The target is the molybdopterin-guanine dinucleotide biosynthesis protein B from a Gemmatimonadota bacterium.

Target sequence: MRRVRPGVRPRYRAPAGRGRPAGDRLPPVREGRYTTPRARPGVRRPGRAVFQREHAGRPGAGGGPVAATRMISIIGRKNAGKTTLLVALAAELVRRKFRVMTIKHGTHPADMDQQGKDTWRHWHEGKVERVLMEAPGERVLFERTPQESDPITLARRYLDGADIVLVEGFKRAPLPKVEVYRLVAGPEPIFDAAAHDPEDWVAMVTDHPRYRAEFPVFRFSDTAWLVTLANLAWDRAKILAP

Starting binder, our parent sequence: MYTVLDVELVPLMEIEDDDGNIVTFYGVDAVVEDEDGEEAELYIDTPAFMALAFFDTEEEKRELAIKLAEDYLNGQ

Modelled complex:
């Protein structure tokens, strides 16, 4: 693995400046950015600190073509922070060198490109069944479908080669779930002991100070919560049969 | 062992979530002190700081950033 020189990288690589594909996709793995440590005036400083976690939490990073794809869903009420949690979890798994892909359950059709563009005209004026655009470094597919597909079918059809697929939403799908619950989103999480099997919940991440359940419950201020959650997500994710 | 004396939140990126909220992600400039009392300034960019997005006030974000930076620097 090539070592990255501290201080020569941008702070964080922003997503590409184009319209996003369906669902909120995470940017590529952020490389840690280090500046040369500066002592306060008149203070002798120690050497630069290096905080890279090589090999840590990489149990299946080199899984190769024969490794099965794992799936897990991120669920939560409106304003609970599903996208934020998915982004965090994806970034940690990508840092571990896993091939991470995502599915988002949208409530509205995604918009095609700007009106008047070639692909926009194909889609809206031509009313074609599919528009496939191949560009340098990326591919976009818009497809008309008669009905919603389940996330497992979508992963098999479109997300071949993933080590893990993170699904934003699809709370009713038969997938292991990580729930994010914030008090601003309401008095109760989605989990309801009268209606749900707690074994389907891998974990909850919450700002509720006293919430307890039969499944792991993390607070955002817990030590190493994201690292621990990523371990649980990997271990408990549904493994797709070939 | 490191003690984090102070932090500055460094905005890295904004996203719009599915509910239309703007969410900011941060790196952290930290002033730290080692066991020998020597100070250094470090920039830390770890996925753990994404938790800051769940807090509303700068004071809450700052307090959490100190804790997370110490945990990160000390191998937590």
């Amino acid at each position: 693995m090539r070592r990255v020189r501290p201080g020569v990288r941008p702070r964080y690589r922003a997503p590409a400046g184009r319209g996003r594909p369906a669902g909120d996709r995470l940017p590529p793995v952020r490389e840690g950015r280090y500046t040369t440590p500066r002592a306060r005036p008149g203070v002798r400083r120690p050497g630069r600190a290096v905080f890279q976690r090589e090999h840590a939490g990489r149990p299946g990073a080199g899984g190769g073509p024969v490794a099965a794809t794992r799936m897990i869903s991120i669920i939560g009420r409106k304003n609970a922070g599903k996208t934020t949690l998915l982004v965090a979890l994806a970034a940690e798994l990508v840092r571990r060198k896993f091939r991470v892909m995502t599915i988002k359950h949208g409530t509205h059709p995604a918009d095609m490109d700007q009106q008047g563009k070639d692909t926009w005209r194909h889609w809206h004026e031509g009313k074609v069944e599919r528009v496939l655009m191949e560009a340098p470094g990326e591919r976009v597919l818009f497809e008309r479908t008669p009905q919603e597909s389940d996330p497992i079918t979508l992963a098999r059809r479109y997300l071949d080669g993933a080590d893990i697929v993170l699904v934003e939403g699809f709370k009713r799908a038969p997938l292991p779930k990580v729930e994010v619950y914030r008090l601003v989103a309401g008095p109760e999480p989605i989990f309801d002991a009268a209606a749900h099997d707690p074994e389907d919940w891998v974990a909850m991440v919450t700002d509720h100070p006293r919430y307890r359940a039969e499944f792991p419950v993390f607070r955002f201020s817990d030590t190493a919560w994201l690292v621990t959650l990523a371990n649980l997500a990997w271990d408990r994710a549904k493994i797709l049969a070939p | 062992m490191y003690t984090v004396l102070d932090v500055e939140l460094v905005p890295l990126m904004e996203i719009e979530d599915d509910d239309g909220n703007i969410v900011t992600f941060y790196g952290v400039d930290a002033v730290v002190e080692d066991e020998d009392g020597e100070e250094a300034e470090l920039y830390i960019d770890t996925p753990a700081f994404m938790a800051l997005a769940f807090f509303d006030t700068e004071e809450e974000k700052r307090e959490l950033a100190i804790k997370l930076a110490e945990d990160y620097l000390n191998g937590q």

Every structure and every outcome here is computed by a structure prediction model; nobody has measured binding in an assay.

## Step 1: Glu41Ala and Phe54Asp

We begin with two replacements in the binder. Glu41, on strand 3, has no steady contact with the target. Phe54, on helix 1, sits against the target's Gly81, Thr84, Leu85 and Phe220, and its backbone hydrogen-bonds to Arg182. What happens when alanine takes the first position and aspartate the second?

The pair is predicted to weaken binding by a large margin, so the parent sequence stays. The model finds no reliable placement for the variant, which leaves no new contacts to read. A likely factor is the negative charge replacing an aromatic ring beside Leu85 and Phe220, though the two replacements aren't separated.

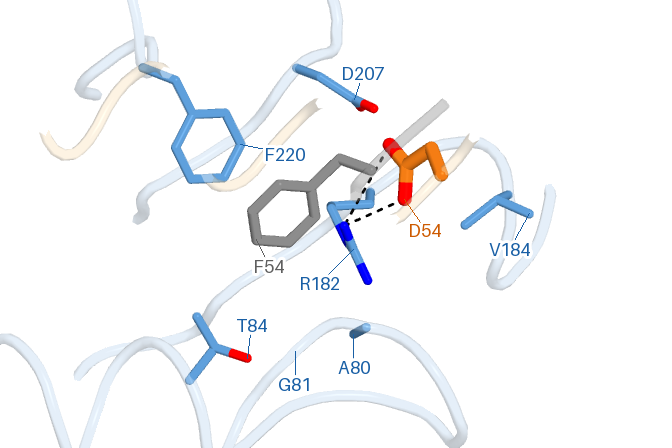
Close-up of Phe54Asp, with the old side chain gray, the new one orange and the target's Ala80, Gly81, Thr84, Arg182, Val184, Asp207 and Phe220 blue. Only one of the repeated predictions is pictured each time, with dashes for its possible hydrogen bonds; the text goes by what most predictions agree on, which may be fewer bonds.

## Step 2: Ile15Glu

Now a single replacement. Ile15, on strand 1 of the binder, lightly touches the target's Arg20, Thr83 and Val87. Glutamate is longer and charged. Would the nearby arginine welcome it?

The variant is predicted to bind worse than the parent sequence, which we keep. Its placement is too uncertain to show what Glu15 does. Perhaps a charge is costly next to a nonpolar residue such as Val87, and Arg20 doesn't make up for it.

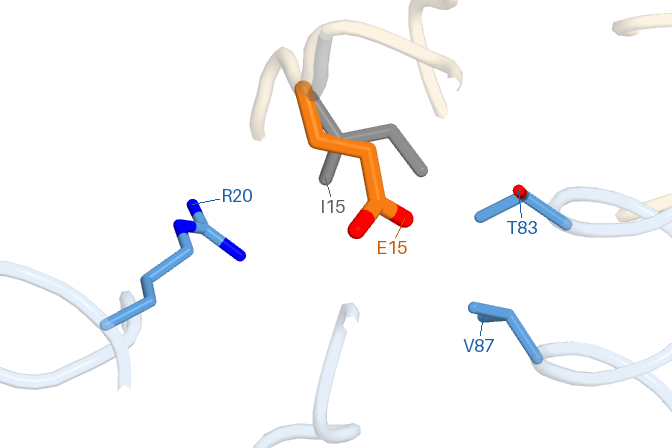
Close-up of Ile15Glu, the variant laid onto the parent's pose, with the target's Arg20, Thr83 and Val87.

## Step 3: Asp17His, Val31Gly and Phe54Trp

Three replacements arrive together. Asp17, on strand 1, rests against the target's Thr83. Val31, on strand 2, has no steady target contact. Phe54 is the helix 1 aromatic we have met, and here it becomes a larger aromatic, tryptophan.

In silico, the trio underperforms the parent sequence heavily and is dropped. Once more the model can't settle on a pose. Tryptophan's extra bulk may not fit where phenylalanine does, but the other two replacements could share the blame.

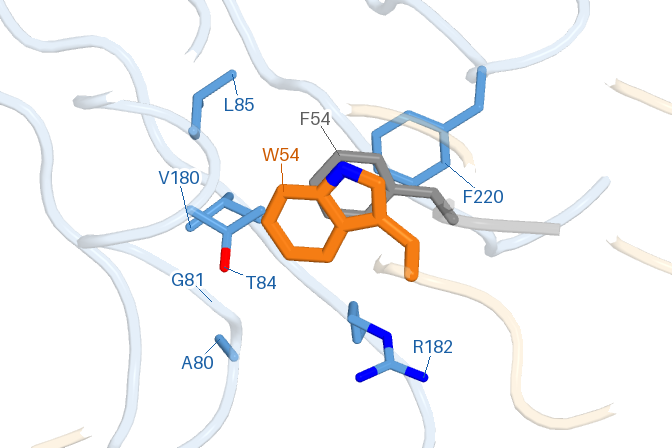
Close-up of Phe54Trp, with the target's Ala80, Gly81, Thr84, Leu85, Val180, Arg182 and Phe220.

## Step 4: Pro47Tyr and Phe54Ile

Both replacements are on helix 1. In the parent sequence, Pro47 lies against the target's Ala91, Glu92 and Arg95, while Phe54 contacts Gly81, Thr84, Leu85 and Phe220. Tyrosine brings bulk to the first position; isoleucine keeps the second nonpolar but removes the ring.

This pair is expected to hurt binding, and by a lot. The parent sequence stands. With no trustworthy pose, the contacts can't say which replacement matters more. One possibility is that nonpolar character alone isn't enough at position 54, and that the aromatic ring counts too.

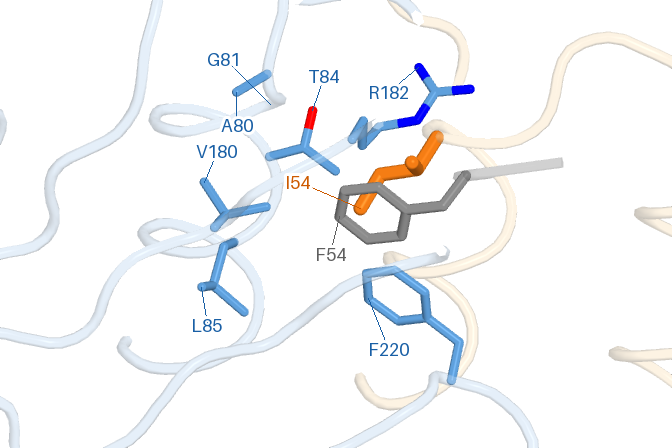
Close-up of Phe54Ile, with the target's Ala80, Gly81, Thr84, Leu85, Val180, Arg182 and Phe220.

## Step 5: Asp17Arg and Glu38Gln

Asp17 returns, this time reversing its charge to arginine, and its old contact is Thr83 of the target. Glu38, on strand 3, touches nothing steadily and becomes the neutral glutamine.

The prediction is essentially level with the parent sequence, so nothing is carried forward. Neither Arg17 nor Gln38 has a steady target contact, and the binder adopts a different pose. The contacts at these two positions therefore don't explain why the prediction holds level.

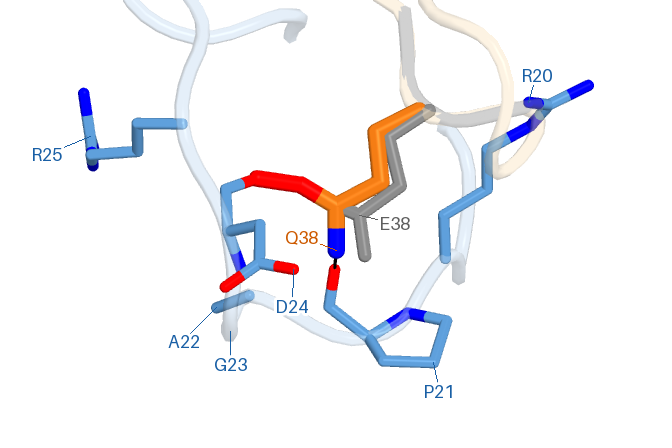
Close-up of Glu38Gln, the old binder laid onto the new pose, with the target's Arg20, Pro21, Ala22, Gly23, Asp24 and Arg25.

## Step 6: Thr46Asp

Thr46 sits in the loop just before helix 1 and has no steady target contact. The replacement swaps a small, neutral, polar side chain for a negatively charged one. Arg95 of the target is in the neighborhood.

Thr46Asp is predicted to strengthen binding by a large margin, and it becomes part of the new parent sequence. Asp46 itself makes only a light contact with Arg95. The pose also shifts: Phe54 gains Trp225, Phe55 gains Ser221 and Leu68 gains Thr223, while Lys67 loses its hydrogen bond to the backbone of Ser221. Opposite charges near Arg95 probably help, but so slight a contact hardly accounts for the whole gain.

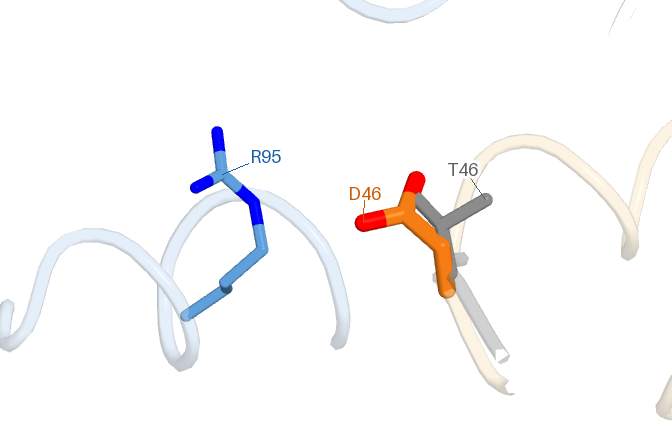
Close-up of Thr46Asp, with the target's Arg95.

## Step 7: Ile15Val, Asp19Tyr and Val23Leu

The parent sequence now carries Asp46. Ile15 lightly touches Thr83 and Val87 of the target. Asp19, in the loop between strands 1 and 2, sits against Lys78 and Asn79 and hydrogen-bonds to the backbone of Asn79. Val23, on strand 2, meets Thr84. Two replacements are mild changes of nonpolar size; the third trades a charge for an aromatic ring.

Together they are predicted to bind much worse, and the parent sequence is unchanged. Val15 keeps only a faint contact with Val87, Tyr19 keeps Lys78 but loses Asn79, and Leu23 still meets Thr84. Elsewhere, Pro47 loses Ala91, Met50 loses Val87 and Phe55 loses Ser221. Losing a negative charge beside Lys78 may contribute, though three replacements are mixed here.

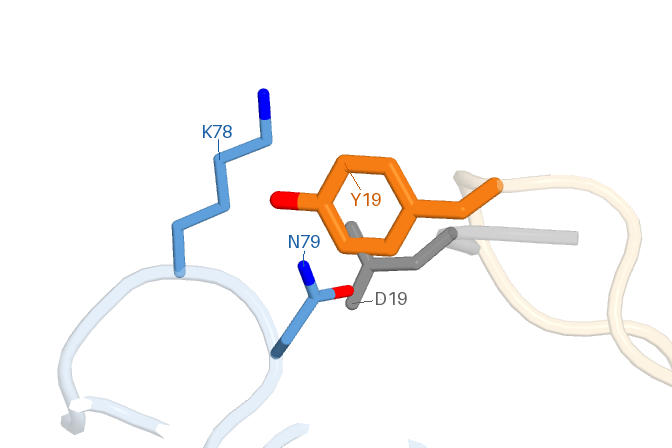
Close-up of Asp19Tyr, with the target's Lys78 and Asn79.

## Step 8: Asp18Glu and Ala48Ile

Asp18, next door in the same loop, forms a salt bridge with the target's Lys104. Ala48, on helix 1, only grazes Leu226. Glutamate keeps the charge and adds length; isoleucine adds nonpolar bulk.

The pair outperforms the parent sequence in silico, a clear gain, and both replacements are carried forward. Glu18 now forms a salt bridge with Lys82 and hydrogen bonds with Lys82 and Thr83, despite lying near the like-charged Glu168. Ile48 lightly touches Arg53, Leu226 and Val227. As the pose shifts, Asp29 pairs with Arg48 and Asp46 with Arg53, while Asn21 loses its hydrogen bond to Asn79 and Val23 loses Thr84. The longer acid may simply reach Lys82 better, but the gain belongs to the pair.

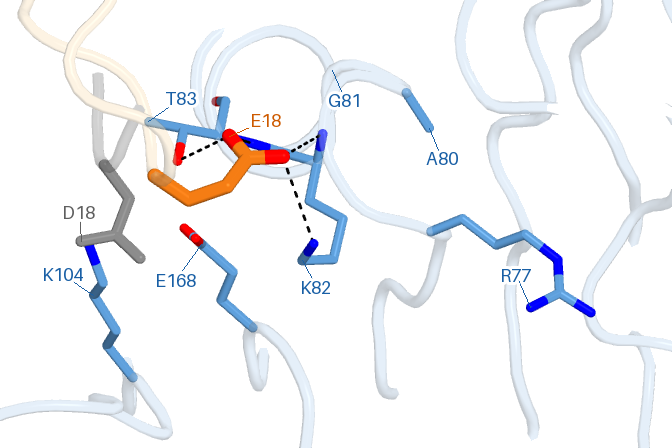
Close-up of Asp18Glu, with the target's Arg77, Ala80, Gly81, Lys82, Thr83, Lys104 and Glu168.

## Step 9: Leu42Tyr

The parent sequence now holds Glu18, Asp46 and Ile48. Leu42, on strand 3, brushes the target's Ala49. Tyrosine offers a larger, aromatic surface with a polar end.

The model sees no real difference in binding, so Leu42 remains. Tyr42 has no steady target contact of its own, and the pose shifts enough for Asp17 to settle against Thr83. With a weak contact before and none after, a level result is unsurprising.

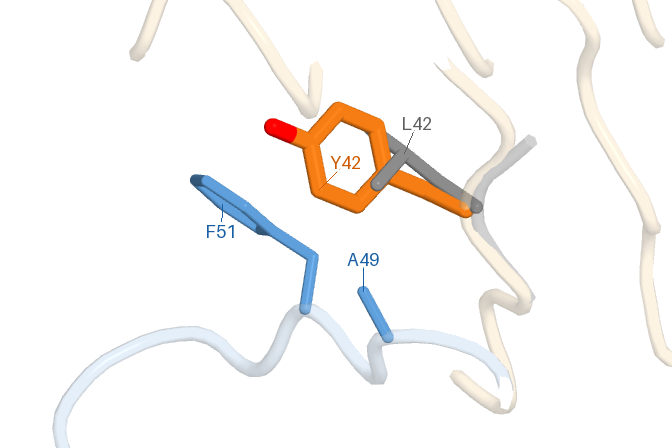
Close-up of Leu42Tyr, the old binder laid onto the new pose, with the target's Ala49 and Phe51.

## Step 10: Glu18Gln, Asp45Tyr and Phe54His

Glu18 now holds its salt bridge with Lys82 and its hydrogen bonds with Lys82 and Thr83; glutamine removes the charge. Asp45, on strand 3, has no steady target contact. Phe54 touches Thr84, Leu85, Phe220 and Trp225, and its replacement, histidine, is a smaller, more polar aromatic.

A large loss of binding is predicted, and the parent sequence stays. The model offers no dependable pose. Both the missing charge at 18 and the added polarity at 54 are plausible causes, and this step can't tell them apart.

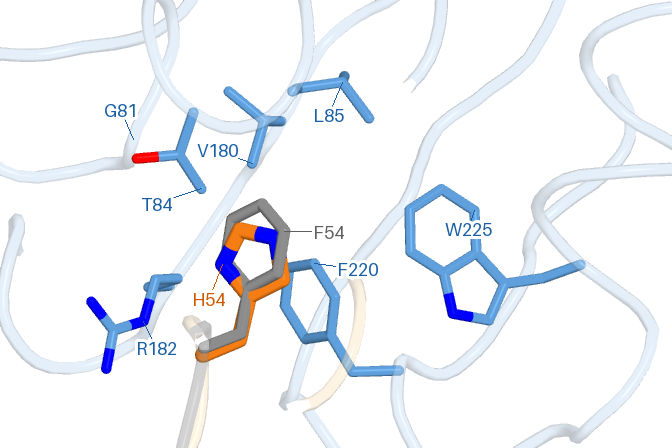
Close-up of Phe54His, the variant laid onto the parent's pose, with the target's Gly81, Thr84, Leu85, Val180, Arg182, Phe220 and Trp225.

## Step 11: Glu8Val and Tyr43Leu

Glu8, on strand 1, has no steady target contact. Tyr43, on strand 3, leans on Val50 of the target, and its backbone hydrogen-bonds with the backbones of Ala49 and Phe51. Does leucine at 43 disturb that strand-to-strand link?

By prediction, the variant and the parent sequence are about equal, and the parent is kept. Val8 still touches nothing steadily. Leu43 now rests on Arg11 and Tyr12 instead, in a shifted pose where Asp29 loses its salt bridge with Arg48. New contacts may be offsetting lost ones, but the contacts alone don't settle it.

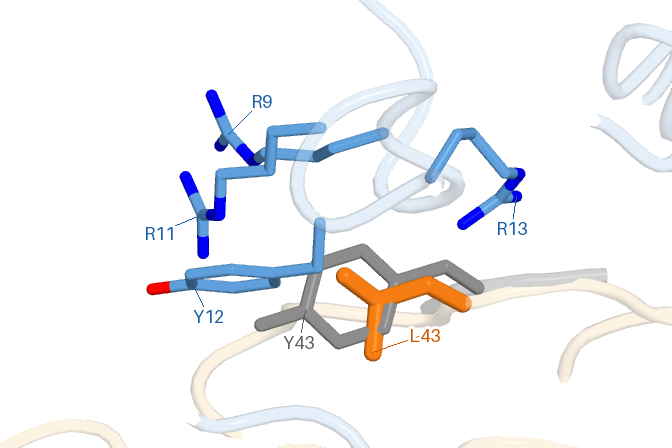
Close-up of Tyr43Leu, the old binder laid onto the new pose, with the target's Arg9, Arg11, Tyr12 and Arg13.

## Step 12: Leu42Phe, Phe54Asp and Leu64Ser

Leu42 lightly touches Ala49. Phe54 is in its cluster of Thr84, Leu85, Phe220 and Trp225. Leu64, on helix 2, lies against the target's Ser221. Here one nonpolar residue becomes aromatic, while two others become polar or charged.

The trio is predicted to bind far worse than the parent sequence, which continues. No pose is firm enough to interpret. Removing two nonpolar side chains from the interface at once is a reasonable suspect, and Leu42Phe can't be judged in this company.

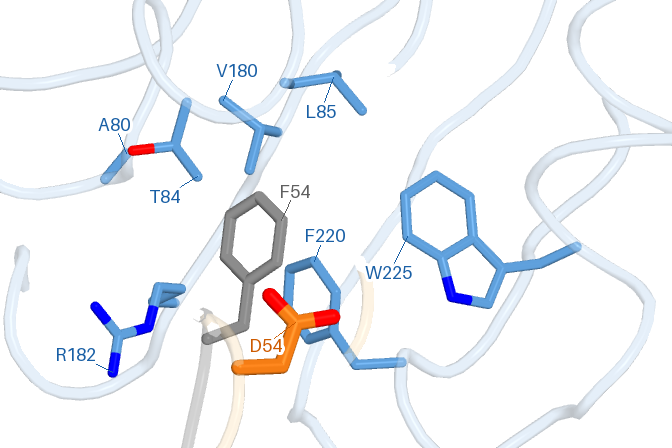
Close-up of Phe54Asp, the variant laid onto the parent's pose, with the target's Ala80, Thr84, Leu85, Val180, Arg182, Phe220 and Trp225.

## Step 13: Asp19Tyr and Leu64Ala

Asp19 contacts Lys78 and Asn79 and hydrogen-bonds to the backbone of Asn79. Leu64 rests on Ser221. The first replacement removes a charge, and the second trims a nonpolar side chain to a stub.

Binding is expected to suffer greatly, so the parent sequence holds its place. The variant gets no clear pose. Lost charge near Lys78 and lost nonpolar surface near Ser221 could each contribute.

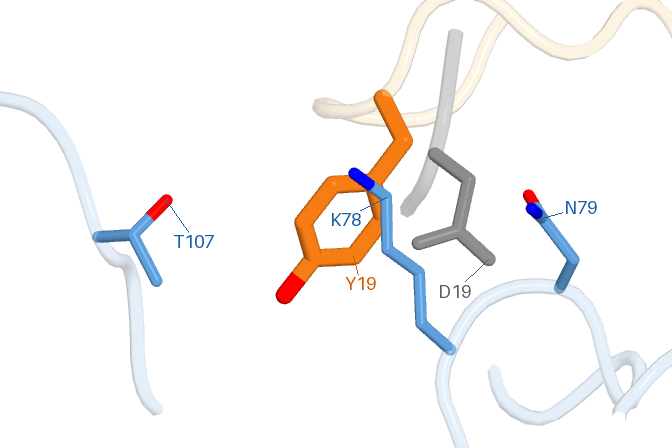
Close-up of Asp19Tyr, with the target's Lys78, Asn79 and Thr107.

## Step 14: Asp17Tyr

Asp17 is alone this time. In the current parent sequence it makes just a slight contact with the target's Thr83. Tyrosine is much larger and uncharged.

Tyr17 is predicted to weaken binding severely, and the parent sequence remains. With such a faint starting contact, the lost interaction hardly explains the size of the drop. Bulk may be the trouble, but without a confident placement that stays a guess.

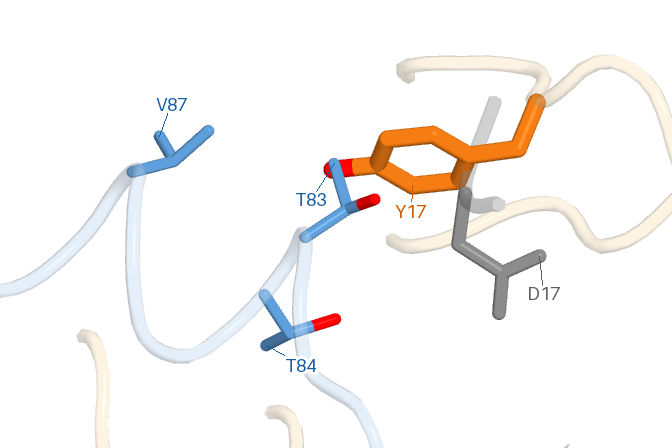
Close-up of Asp17Tyr, the variant laid onto the parent's pose, with the target's Thr83, Thr84 and Val87.

## Step 15: Ala51Lys

Ala51, on helix 1, sits against the target's Trp225. Lysine is long and positively charged, so it could reach further. Is more reach an advantage?

The replacement is expected to hurt binding badly, and Ala51 stays in the parent sequence. Yet Lys51 gains contacts: it hydrogen-bonds to the backbones of Asp222 and Thr223 and touches Trp225 and Leu226. Meanwhile the pose shifts, Leu64 loses Ser221 and Asp71 loses Thr223. The larger side chain may displace helix 2, a cost its own new contacts don't repay.

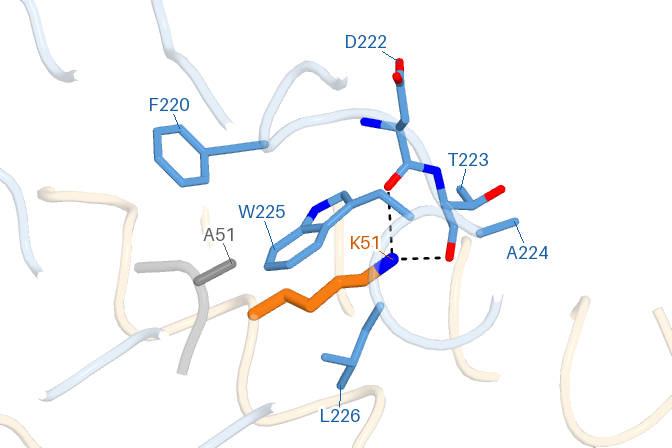
Close-up of Ala51Lys, with the target's Phe220, Asp222, Thr223, Ala224, Trp225 and Leu226.

## Step 16: Ile15Met and Asp46Glu

Ile15 now rests on Val87. Asp46 forms a salt bridge with Arg53, with the like-charged Glu92 close by. Both replacements are conservative: nonpolar for nonpolar, acid for acid.

The prediction barely moves, and the parent sequence is retained. Met15 contacts Thr83 and Val87. Glu46 only lightly touches Phe51, Gln52, Arg53 and Arg95, while the backbone of Tyr72 gains a hydrogen bond to Arg53. Keeping the chemical character at both positions may be why little changes.

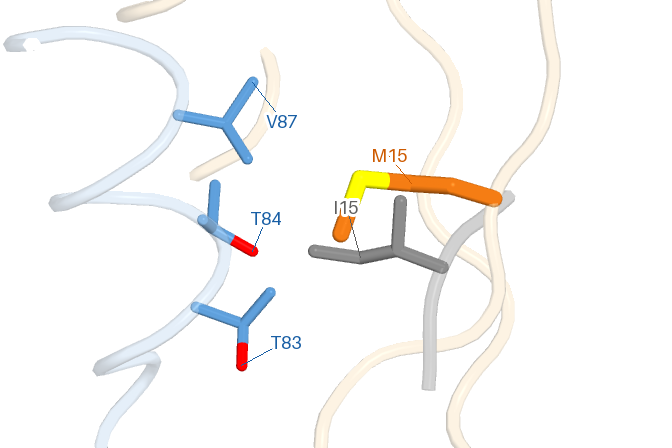
Close-up of Ile15Met, with the target's Thr83, Thr84 and Val87.

## Step 17: Asp19Tyr, Asp56Asn and Lys67Arg

Asp19 holds Lys78 and Asn79 as before. Asp56, in the loop after helix 1, forms a salt bridge with the target's Arg182. Lys67, on helix 2, lightly touches Thr223. Two negative charges disappear, and one positive charge is kept.

This trio falls far short of the parent sequence in silico and isn't adopted. Tyr19 still touches Lys78 and Asn79 and adds a hydrogen bond to Lys82; Arg67 gains one to the backbone of Ser221. Asn56, however, keeps only a weak contact with Arg182. Lost charge pairing near Lys78 and Arg182 may outweigh the new hydrogen bonds.

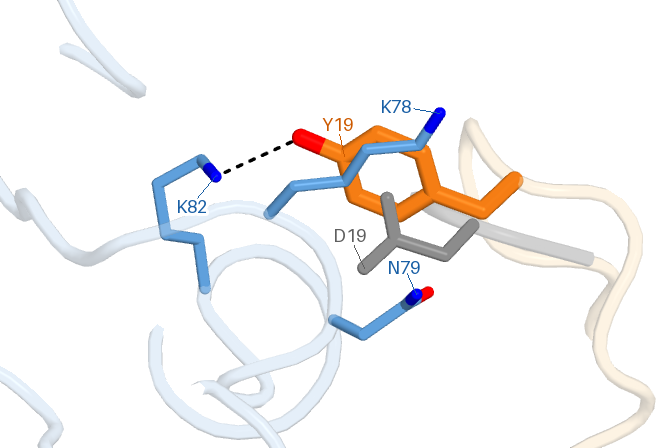
Close-up of Asp19Tyr, with the target's Lys78, Asn79 and Lys82.

## Step 18: Leu42Tyr, Phe55Leu and Leu68Met

Leu42Tyr is back, now with company. Leu42 brushes Ala49; Phe55, in the loop after helix 1, contacts Phe220 and Ser221; Leu68, on helix 2, meets Thr223. The other two replacements exchange one nonpolar side chain for another.

The trio is predicted to bind better than the parent sequence, a clear step up, and all three replacements are adopted. Tyr42 now lies on Ala49 and Phe51, Leu55 keeps Phe220 but not Ser221, and Met68 keeps Thr223. Leu64 gains Thr223 as Asp71 loses it. Aromatic contact with Phe51 may help, but Tyr42 alone made no difference earlier, so the credit stays with the combination.

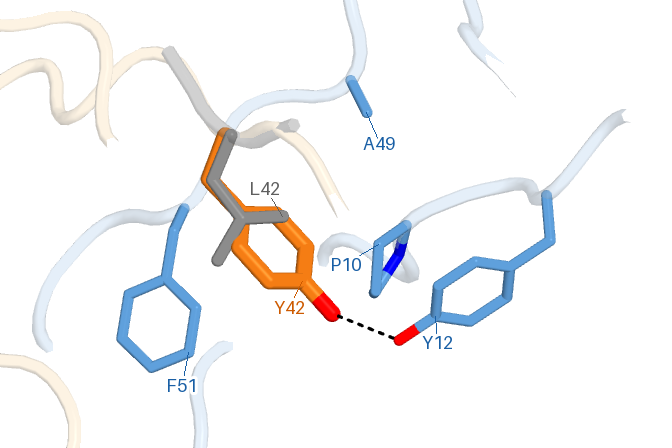
Close-up of Leu42Tyr, the old binder laid onto the new pose, with the target's Pro10, Tyr12, Ala49 and Phe51.

## What this target wants from a binder

The best design is the one from step 18, predicted to bind far better than the starting binder: MYTVLDVELVPLMEIEDEDGNIVTFYGVDAVVEDEDGEEAEYYIDDPIFMALAFLDTEEEKRELAIKMAEDYLNGQ

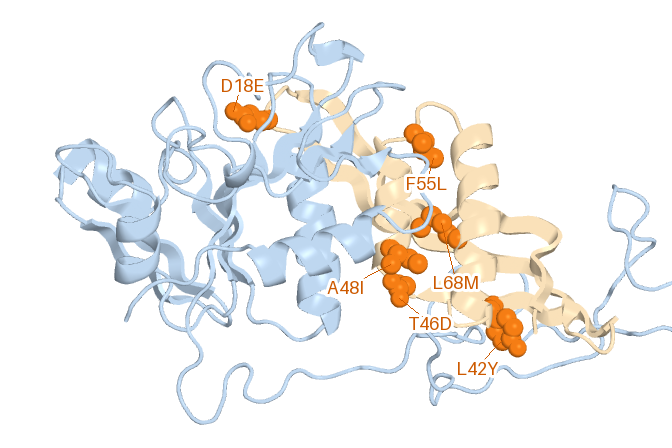
The whole final complex, target pale blue and binder pale orange, with the side chains that differ from the start as orange spheres.

The predictions favor a nonpolar core edged with negative charge. At the core is Phe54, beside the target's Thr84, Leu85, Phe220 and Trp225. Aspartate, tryptophan, isoleucine and histidine all came with large predicted losses there, always alongside other replacements, so keeping phenylalanine is the safer reading rather than a proven rule. Around it, Pro47 and Met50 cover the helix from Val87 to Arg95, and a small residue is favored at 51, where lysine alone is predicted to be costly. On helix 2, a nonpolar residue seems to suit position 64, and leucine or methionine can meet Thr223 from position 68. Position 15 tolerates methionine in combination, but glutamate alone is expected to hurt.

At the edge, the target offers Lys78, Lys82, Arg53, Arg95 and Arg182, and acids suit them. Aspartate at 46 has the clearest support, because it was tested alone. Glutamate at 18 comes with a gain shared with Ile48. Aspartate at 19 looks worth keeping, since tyrosine accompanied a large predicted loss all three times, though never by itself. Asp56 pairs with Arg182, and its one replacement was also tested in a group.

Strand 3 is more forgiving: Tyr42 appears useful only in the right company, and Tyr43 can become leucine, together with Glu8Val, at no clear predicted cost. Position 17 is harder to read, since arginine was tolerated in a different pose while tyrosine alone was not. What the predictions advise against is charge or polarity in the nonpolar core, extra bulk at 51, and the loss of acids that face the target's lysines and arginines.